Researcher: The target is Ribonuclease VapC from an unclassified Novosphingobium.

Target sequence: MIILDASVAVKWFIREISSDEADRLLGSAEPLFAPDLFVIEVAAALVRKANMDKSNRSASEAGLASFGEMLAHDVVRIEATRIPDMMAASRLALDLGHPLKDCIYLALAMKMGCELLTCDLRFATKARGTWTKIRVLEG

Starting binder: MPPLTEEEYEELIELAHEFRKEHGLEDSEFTILLFQLRLYFRRGDDGEEYFEELLKEEPEAGQIVKDFKEENSAFFERYRRR

Here is the predicted structure of the unmutated complex.
């Protein structure tokens, strides 16, 4: 089981050099999970791409459609963030001195006892003292 | 049917990238191909039934997968013979 940070999944829809490494996750047998915040973050990245440059409108709409397919088919399974989950994430964020949203992913990985995959090396370095099952997707 | 090995998954992703390059797939088409291949192999023995349903329900996505399967038939034949 792997918890996906939105930064990893965005590479499937906004293509860049590190996207090839993210594609290998789709070939893996490992079940992929994410918190409900993931849905907002990926969609927001695609909307932001179009809003920054109108020539991206068609590509962003296609990316949103593909993302909808991903969610509809449980390619990444979404876990609801309940009040206790948010409180646990808030504690982590206060303890690490780090923004809450990254700690929501960390809290889910800890709760499920599984690996967190992120593109954020700085976050991973800060968090490894608390959770050793963190992998960074390098690109 | 046993799941694909890690090596088989790596081969599949490489074949998908080659297919993308040869056919000039747009980013959204390539992403759909990858998602559908993942879903196909996760169904194991039911993968062909899933594919036939995909062709009926989502013919554009189904056609991309169909073309990929035909071009890479050796990979799919090895999987089915396991």
């Amino acid at each position: 089981m792997i918890i996906l940070d939105a930064s990893v999944a965005v590479k499937w829809f906004i293509r860049e050099i590190s996207s090839d490494e993210a594609d290998r996750l789709l070939g893996s047998a490992e079940p992929l999970f994410a918190p409900d915040l993931f849905v907002i973050e990926v969609a927001a990245a695609l909307v932001r791409k179009a809003n920054m440059d109108k020539s991206n409108r068609s590509a962003s709409e296609a990316g949103l459609a593909s993302f909808g397919e991903m969610l509809a088919h449980d390619v990444v399974r979404i876990e609801a963030t309940r009040i206790p989950d948010m409180m646990a994430a808030s504690r982590l964020a206060l303890d690490l001195g780090h923004p809450l949203k990254d700690c929501i992913y960390l809290a889910l990985a800890m709760k499920m006892g599984c690996e967190l995959l992120t593109c954020d090396l700085r976050f991973a370095t800060k968090a490894r003292g608390t959770w050793t099952k963190i992998r960074v997707l390098e690109g | 049917m046993p799941p694909l090995t890690e090596e088989e998954y790596e081969e599949l992703i490489e074949l998908a990238h080659e297919f993308r390059k040869e056919h000039g797939l747009e980013d959204s088409e390539f992403t759909i191909l990858l998602f559908q291949l993942r879903l196909y192999f996760r169904r194991g023995d039911d993968g062909e039934e899933y594919f036939e349903e995909l062709l009926k329900e989502e013919p554009e996505a189904g056609q991309i997968v169909k073309d990929f399967k035909e071009e890479n038939s050796a990979f799919f034949e090895r999987y089915r013979r396991r």

Modeller: Every structure and binding outcome here is a computational estimate, and none has been measured.

Researcher: Tighter or looser binding after R38→W, in the binder's second helix?

Modeller: Looser, by prediction. The mutation trades a flexible, charged side chain for a bulky aromatic one. Neither design docks convincingly, so contacts cannot explain the drop. The starting design remains the baseline.

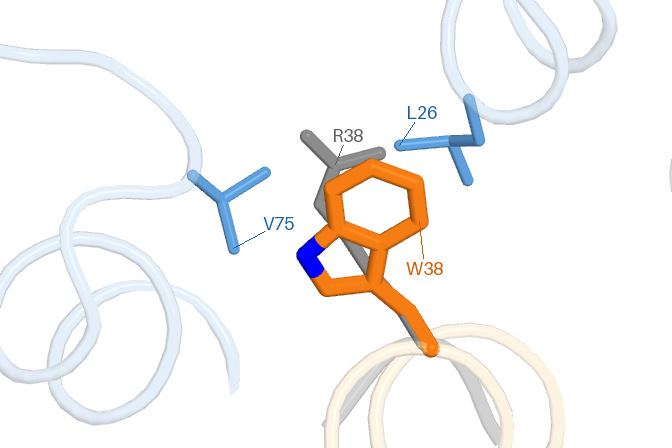
R38→W near target L26 and V75, with the old binder laid onto the new pose, the old side chain gray, the new one orange and target residues blue. In every panel, a dashed line is a polar contact in that particular model; the description keeps to bonds found in a majority of the models.

Researcher: Is H17→F, in the first helix, harmful or helpful to the complex?

Modeller: Very helpful, the predictions say. A well-defined complex appears, with binder F17 resting against target D20, D23 and R24. Those residues are charged, but their side-chain carbons offer a surface that probably suits phenylalanine better than the more polar histidine. This becomes the baseline.

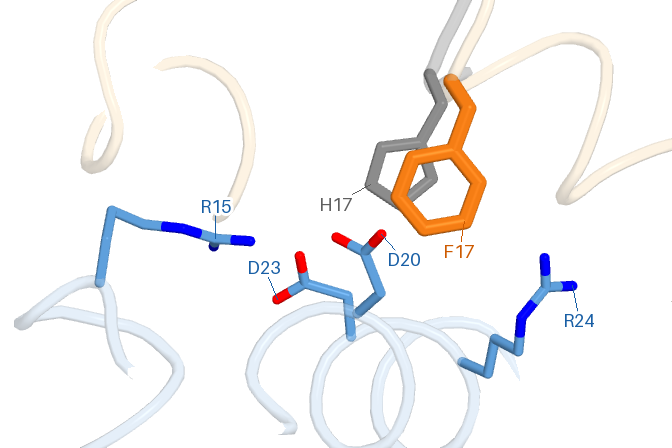
H17→F with target R15, D20, D23 and R24.

Researcher: Rate F35→V, in the second helix, as a change to binding.

Modeller: Most likely neutral in the model. Binder F35 lies against target L26, E69, M70 and V75, while valine reaches only L26. Binder R42 gains a hydrogen bond to the backbone of target H73, which may offset the lost packing. The baseline stands.

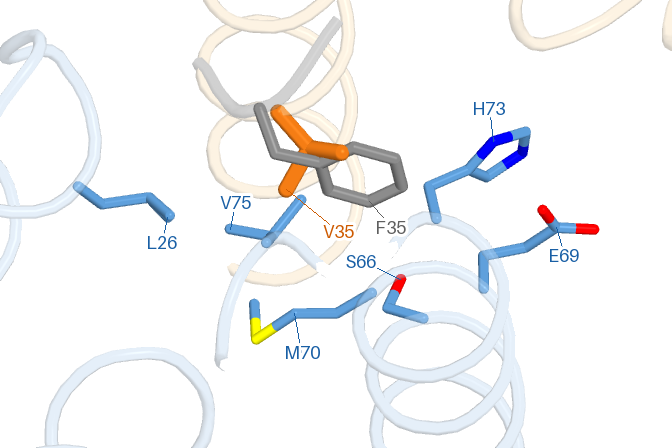
F35→V with target L26, E69, M70 and V75.

Researcher: Does I13→L/R20→K, both in the first helix, tighten or loosen binding?

Modeller: Neither, really, as computed. Leucine at binder 13 covers target R24 and G27 just as isoleucine does, and lysine at 20 keeps a positive charge near target R15. The chemistry hardly changes, and neither mutation is kept.

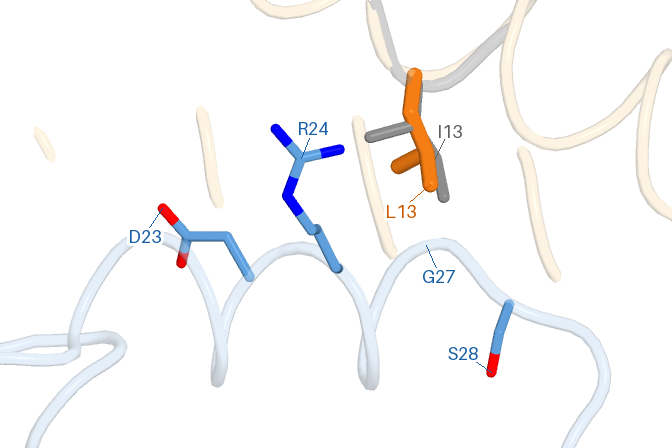
I13→L with target D23, R24, G27 and S28.

Researcher: Would L39→E harm or help the complex?

Modeller: It is predicted to do serious harm. Binder L39, in the second helix, sits against target H73 and V75, and with glutamate there the binder has no reliable placement. Burying a charge against that largely nonpolar patch is probably costly. Leucine stays.

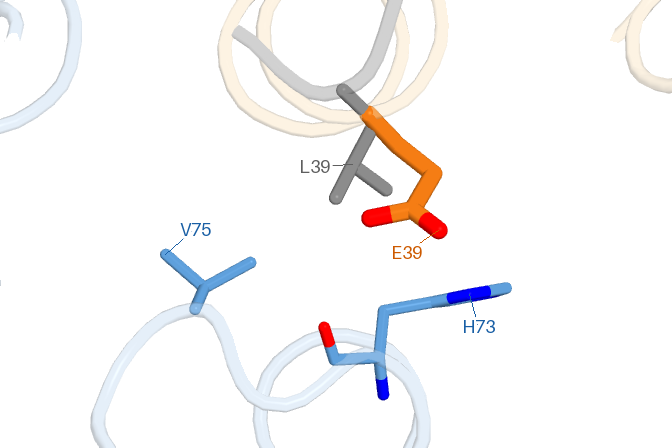
L39→E with target H73 and V75.

Researcher: How do you rate I13→V/R38→E?

Modeller: Most likely very harmful, with no clear complex predicted. Binder R38 hydrogen-bonds to the backbone of target L25, L26, S28 and E30, around the end of a helix. Glutamate cannot donate those bonds, and valine offers less surface to target R24 and G27. The two effects cannot be separated, and both mutations are dropped.

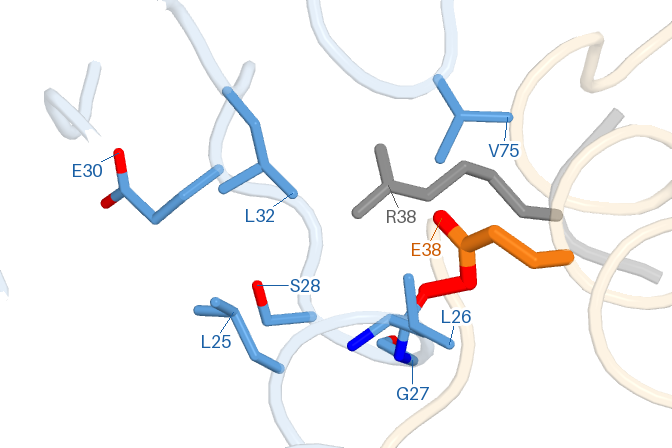
R38→E with target L25, L26, S28 and E30.

Researcher: Tighter or looser with D27→S/E58→F?

Modeller: Far looser in the prediction, with docking now uncertain. Binder D27, in the second helix, touches target R15, and serine is shorter and uncharged. Replacing the binder's loop residue E58 removes a like charge near target E69 but adds a large hydrophobic group. Either could be responsible, and the baseline is unchanged.

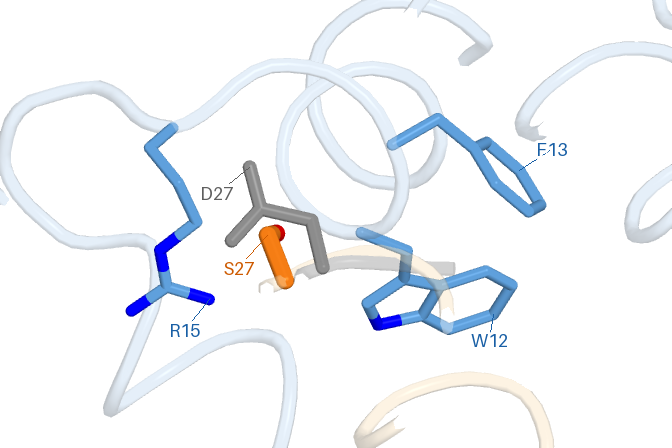
D27→S with target W12, F13 and R15.

Researcher: Is I13→W helpful or harmful?

Modeller: Very harmful, according to the model, which no longer settles on a pose. Binder I13 fits against target R24 and G27. Glycine lets a partner helix approach closely, so the space plausibly takes isoleucine or leucine but not tryptophan. I13 is retained.

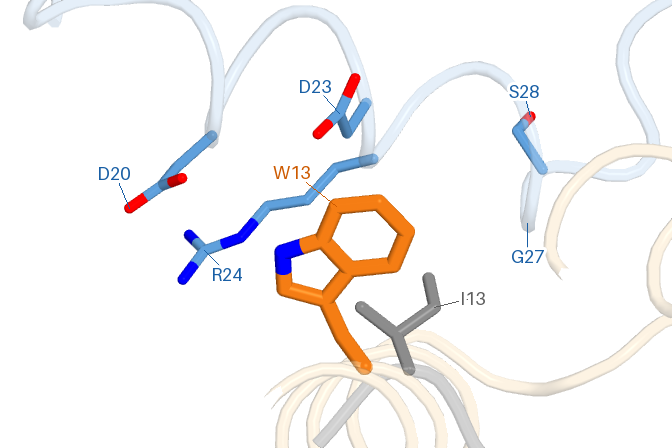
I13→W with target R24, G27 and S28.

Researcher: What is your rating of R20→Y/F30→V?

Modeller: Strongly harmful, most likely, as the predicted complex loses definition. Tyrosine removes binder R20's charge from beside target R15, but brings a rigid ring. Valine removes the ring that binder F30, in the second helix, lays against target D23. Neither mutation can be blamed alone, and neither is kept.

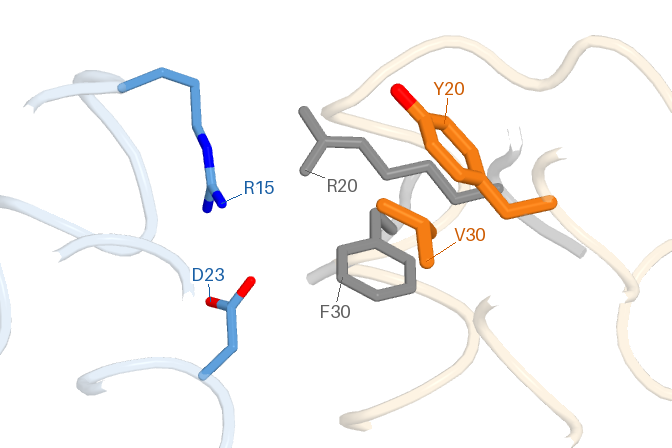
R20→Y/F30→V with target R15 and D23.

Researcher: Does R38→L make binding tighter or looser?

Modeller: Much looser, by prediction, with no dependable pose. This isolates binder position 38. Leucine's side chain cannot hydrogen-bond to the backbone of target L25, L26, S28 and E30. I infer that arginine's reach and its donors to those carbonyl oxygens anchor the binder, so it stays.

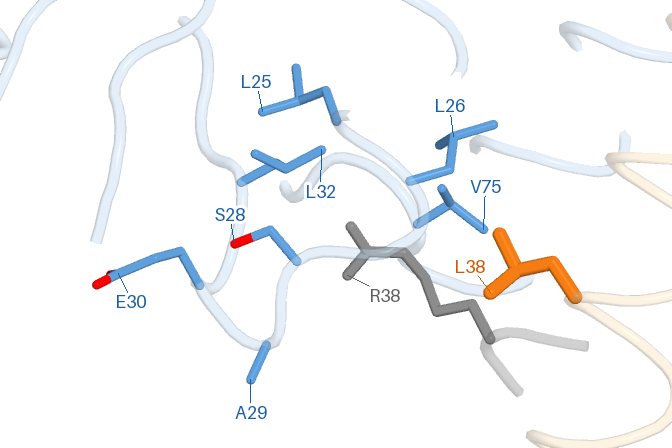
R38→L with target L25, L26, S28 and E30.

Researcher: Does D27→E/R38→I hurt or help?

Modeller: It is expected to hurt badly, leaving the binder's placement unresolved. Glutamate lengthens the acidic side chain that meets target R15, while isoleucine gives up R38's bonds to the target backbone. Losing arginine could be enough, so this says little about glutamate at 27. Both are discarded.

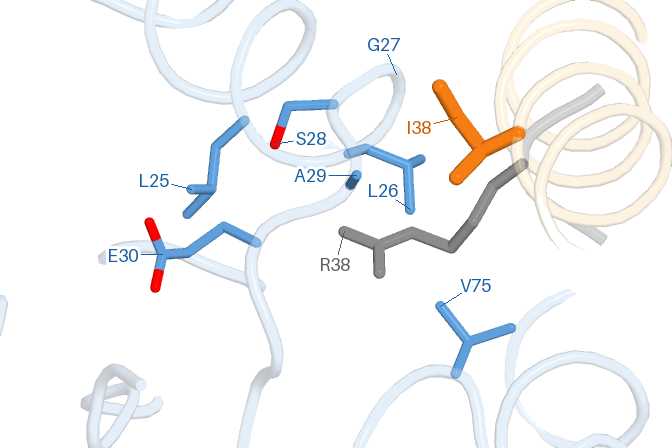
R38→I with target L25, L26, S28 and E30, the variant laid onto the earlier design's pose.

Researcher: Rate Y9→Q/E57→K for binding.

Modeller: Beneficial, most likely, on these predictions. In the binder's first helix, Y9 leans on target S28 and A29, which glutamine only grazes. Position 57, in the third helix, makes no consistent contact either way. Binder R42 gains a bond to target H73's backbone, though that also appears with F35→V without a net benefit. The contacts leave the gain largely unexplained, and the pair enters the baseline together.

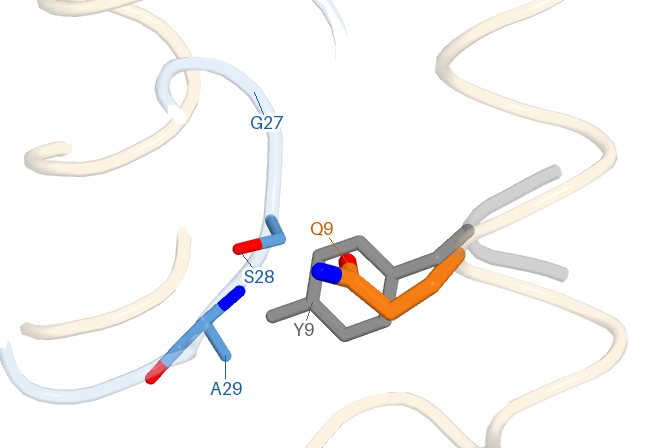
Y9→Q with target G27, S28 and A29.

Researcher: Tighter or looser after L34→F?

Modeller: Far looser, as modelled, and no convincing complex remains. Binder L34, in the second helix, nestles against target D23, L26 and G27. Phenylalanine is also hydrophobic, so its larger, flat shape is the likely problem this close to the target helix. The baseline keeps leucine.

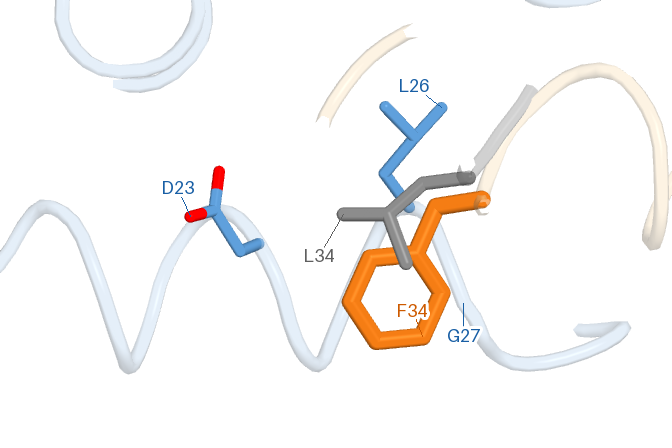
L34→F with target D23, L26 and G27.

Researcher: Is E14→Y/F35→Y harmful or helpful?

Modeller: Neither; the prediction is roughly neutral. Binder E14, in the first helix, forms a salt bridge with target R24, whereas tyrosine finds no lasting partner. Binder Y35 keeps target L26, M70 and V75 but loses E69, and F17 slips off target D23. The salt bridge looks dispensable in this combination, but the variant is not adopted.

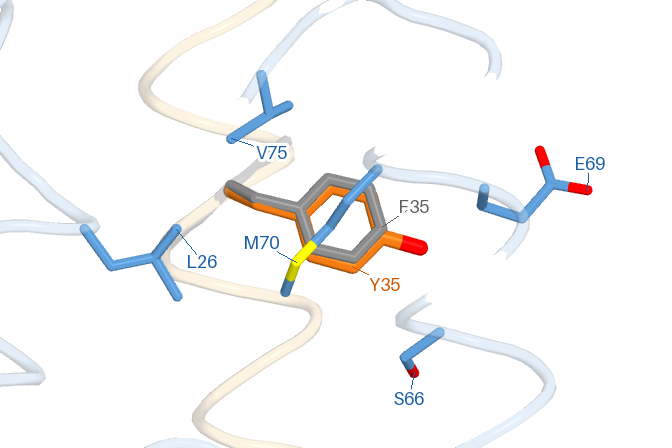
F35→Y with target L26, E69, M70 and V75.

Researcher: How does F35→N/R38→Y rate?

Modeller: Most likely very harmful, with no trustworthy pose predicted. Asparagine puts a polar group against target L26, M70 and V75. Tyrosine cannot reproduce binder R38's network of backbone bonds, and R38 also touches target L32 in this baseline. The result fits a need for arginine but gives no separate verdict on asparagine. Neither is carried forward.

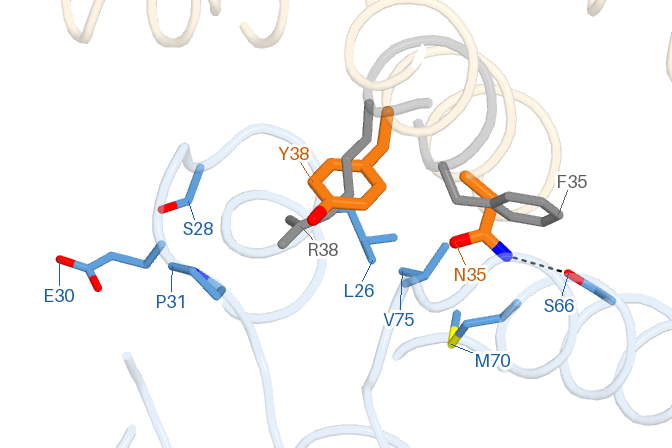
F35→N/R38→Y with target L26, S28, E30, M70 and V75.

Researcher: Is binding tighter or looser with F30→L/Y50→S?

Modeller: Looser, in the model. Binder F30 presses on target D23, while leucine just brushes D23 and R15. In the third helix, serine loses Y50's faint contact with target H73. Binder F17 also loses target D20, and L39 loses target V75.

There are gains: binder Q9 bonds to target A29's backbone, R20 pairs with target D20, and E58 no longer sits near target E69. The lost packing seems to outweigh them, though I cannot assign it to one mutation. The baseline holds.

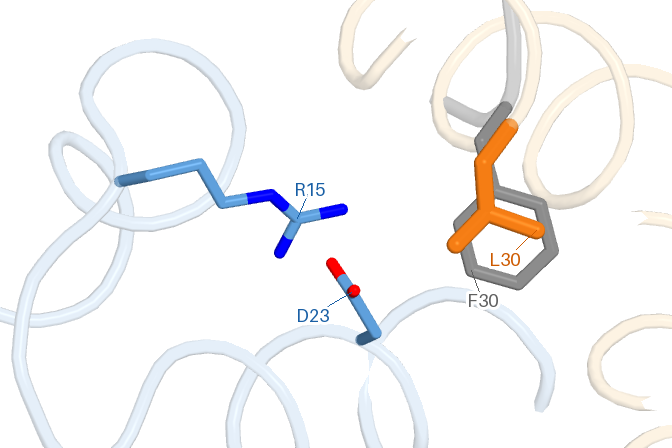
F30→L with target R15 and D23.

Researcher: On its own, does R20→K harm or help?

Modeller: It is predicted to be roughly neutral. Either side chain at binder 20 places a positive charge near target R15, so any repulsion presumably persists. Arginine stays.

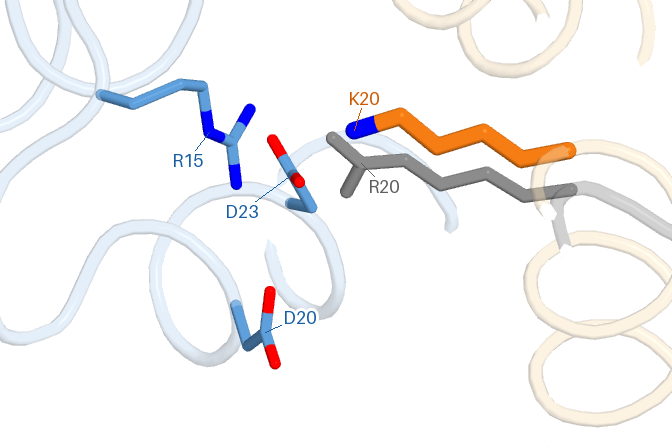
R20→K with target R15, D20 and D23.

Researcher: Rate D27→Q as a change to binding.

Modeller: Most likely highly beneficial, as computed. Binder D27 touches target R15 and forms a salt bridge with it in this baseline. Glutamine gives up that bridge but lies against target R15 and S18, and hydrogen-bonds to target D23 and the backbone of W12. Its longer, neutral amide can both donate and accept hydrogen bonds, which probably suits these mixed charges better than an acid does.

Elsewhere, binder Q9 gains a bond to target G27's backbone, and F17 loses contact with target D23. This variant becomes the baseline.

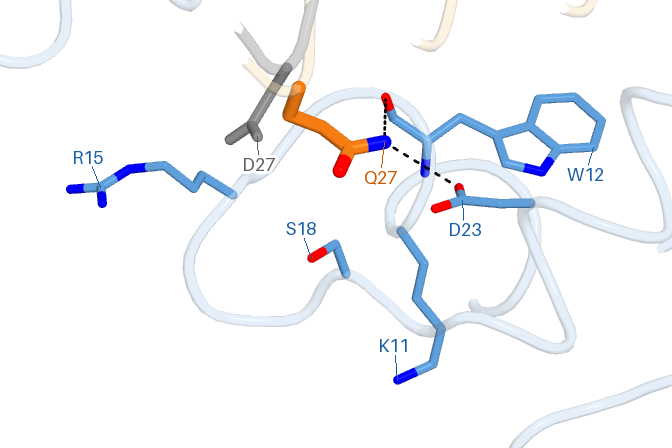
D27→Q with target W12, R15, S18 and D23.

Researcher: Tighter or looser after L34→H?

Modeller: Looser, by prediction. Histidine at binder 34 still meets target D23, L26 and G27, so the list of contacts does not explain the loss. As with phenylalanine, a flat ring may fit less well than leucine, and histidine adds polarity beside target L26. Leucine stays.

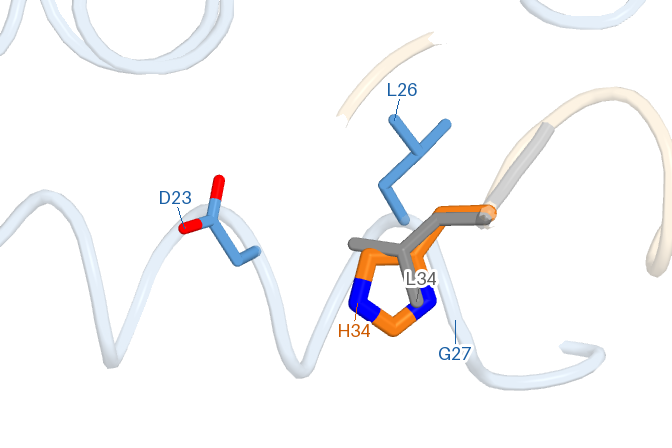
L34→H with target D23, L26 and G27.

Researcher: Which design is best overall?

Modeller: The one carrying Y9→Q/H17→F/D27→Q/E57→K. It has a confidently modelled interface and is predicted to bind far better than the start.

Final sequence: MPPLTEEEQEELIELAFEFRKEHGLEQSEFTILLFQLRLYFRRGDDGEEYFEELLKKEPEAGQIVKDFKEENSAFFERYRRR

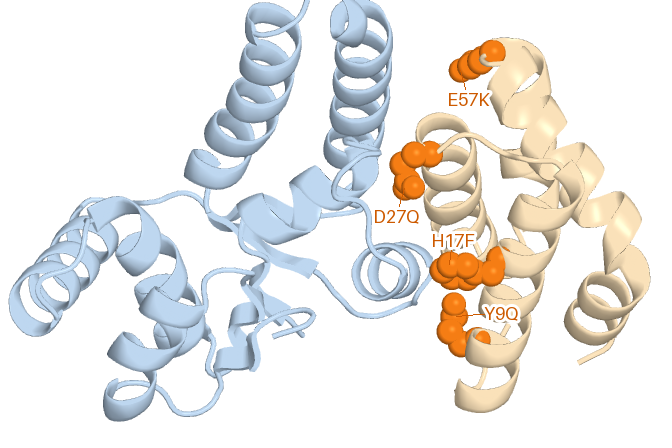
The final complex, with the target pale blue, the binder pale orange and side chains that differ from the start as orange spheres.

Researcher: What does this target want from a binder?

Modeller: The predictions favor two helices fitted closely against the target's stretch from D20 to G27, with hydrogen bonds on either side. At binder 38 they favor arginine, bonding to the backbone of target L25, L26, S28 and E30; every variant replacing it fares worse. At 27 they favor glutamine, reaching target W12 and D23. Binder T31 also bonds to target W12's backbone, and R42 to that of target H73 and D74, though neither is varied here.

For packing, they favor phenylalanine at binder 17 against target D20 and R24, isoleucine or leucine at 13, and leucine at both 34 and 39. Phenylalanine at 30 and the Q9/K57 pair are worth keeping, though that evidence comes only from combined mutations. Position 35 is more forgiving, accepting valine or, in one pairing, tyrosine, and 20 takes arginine or lysine.

The predictions argue against tryptophan at binder 13 and rings at 34, both facing target G27, against an acid at 39 beside target V75, and against giving up arginine at 38.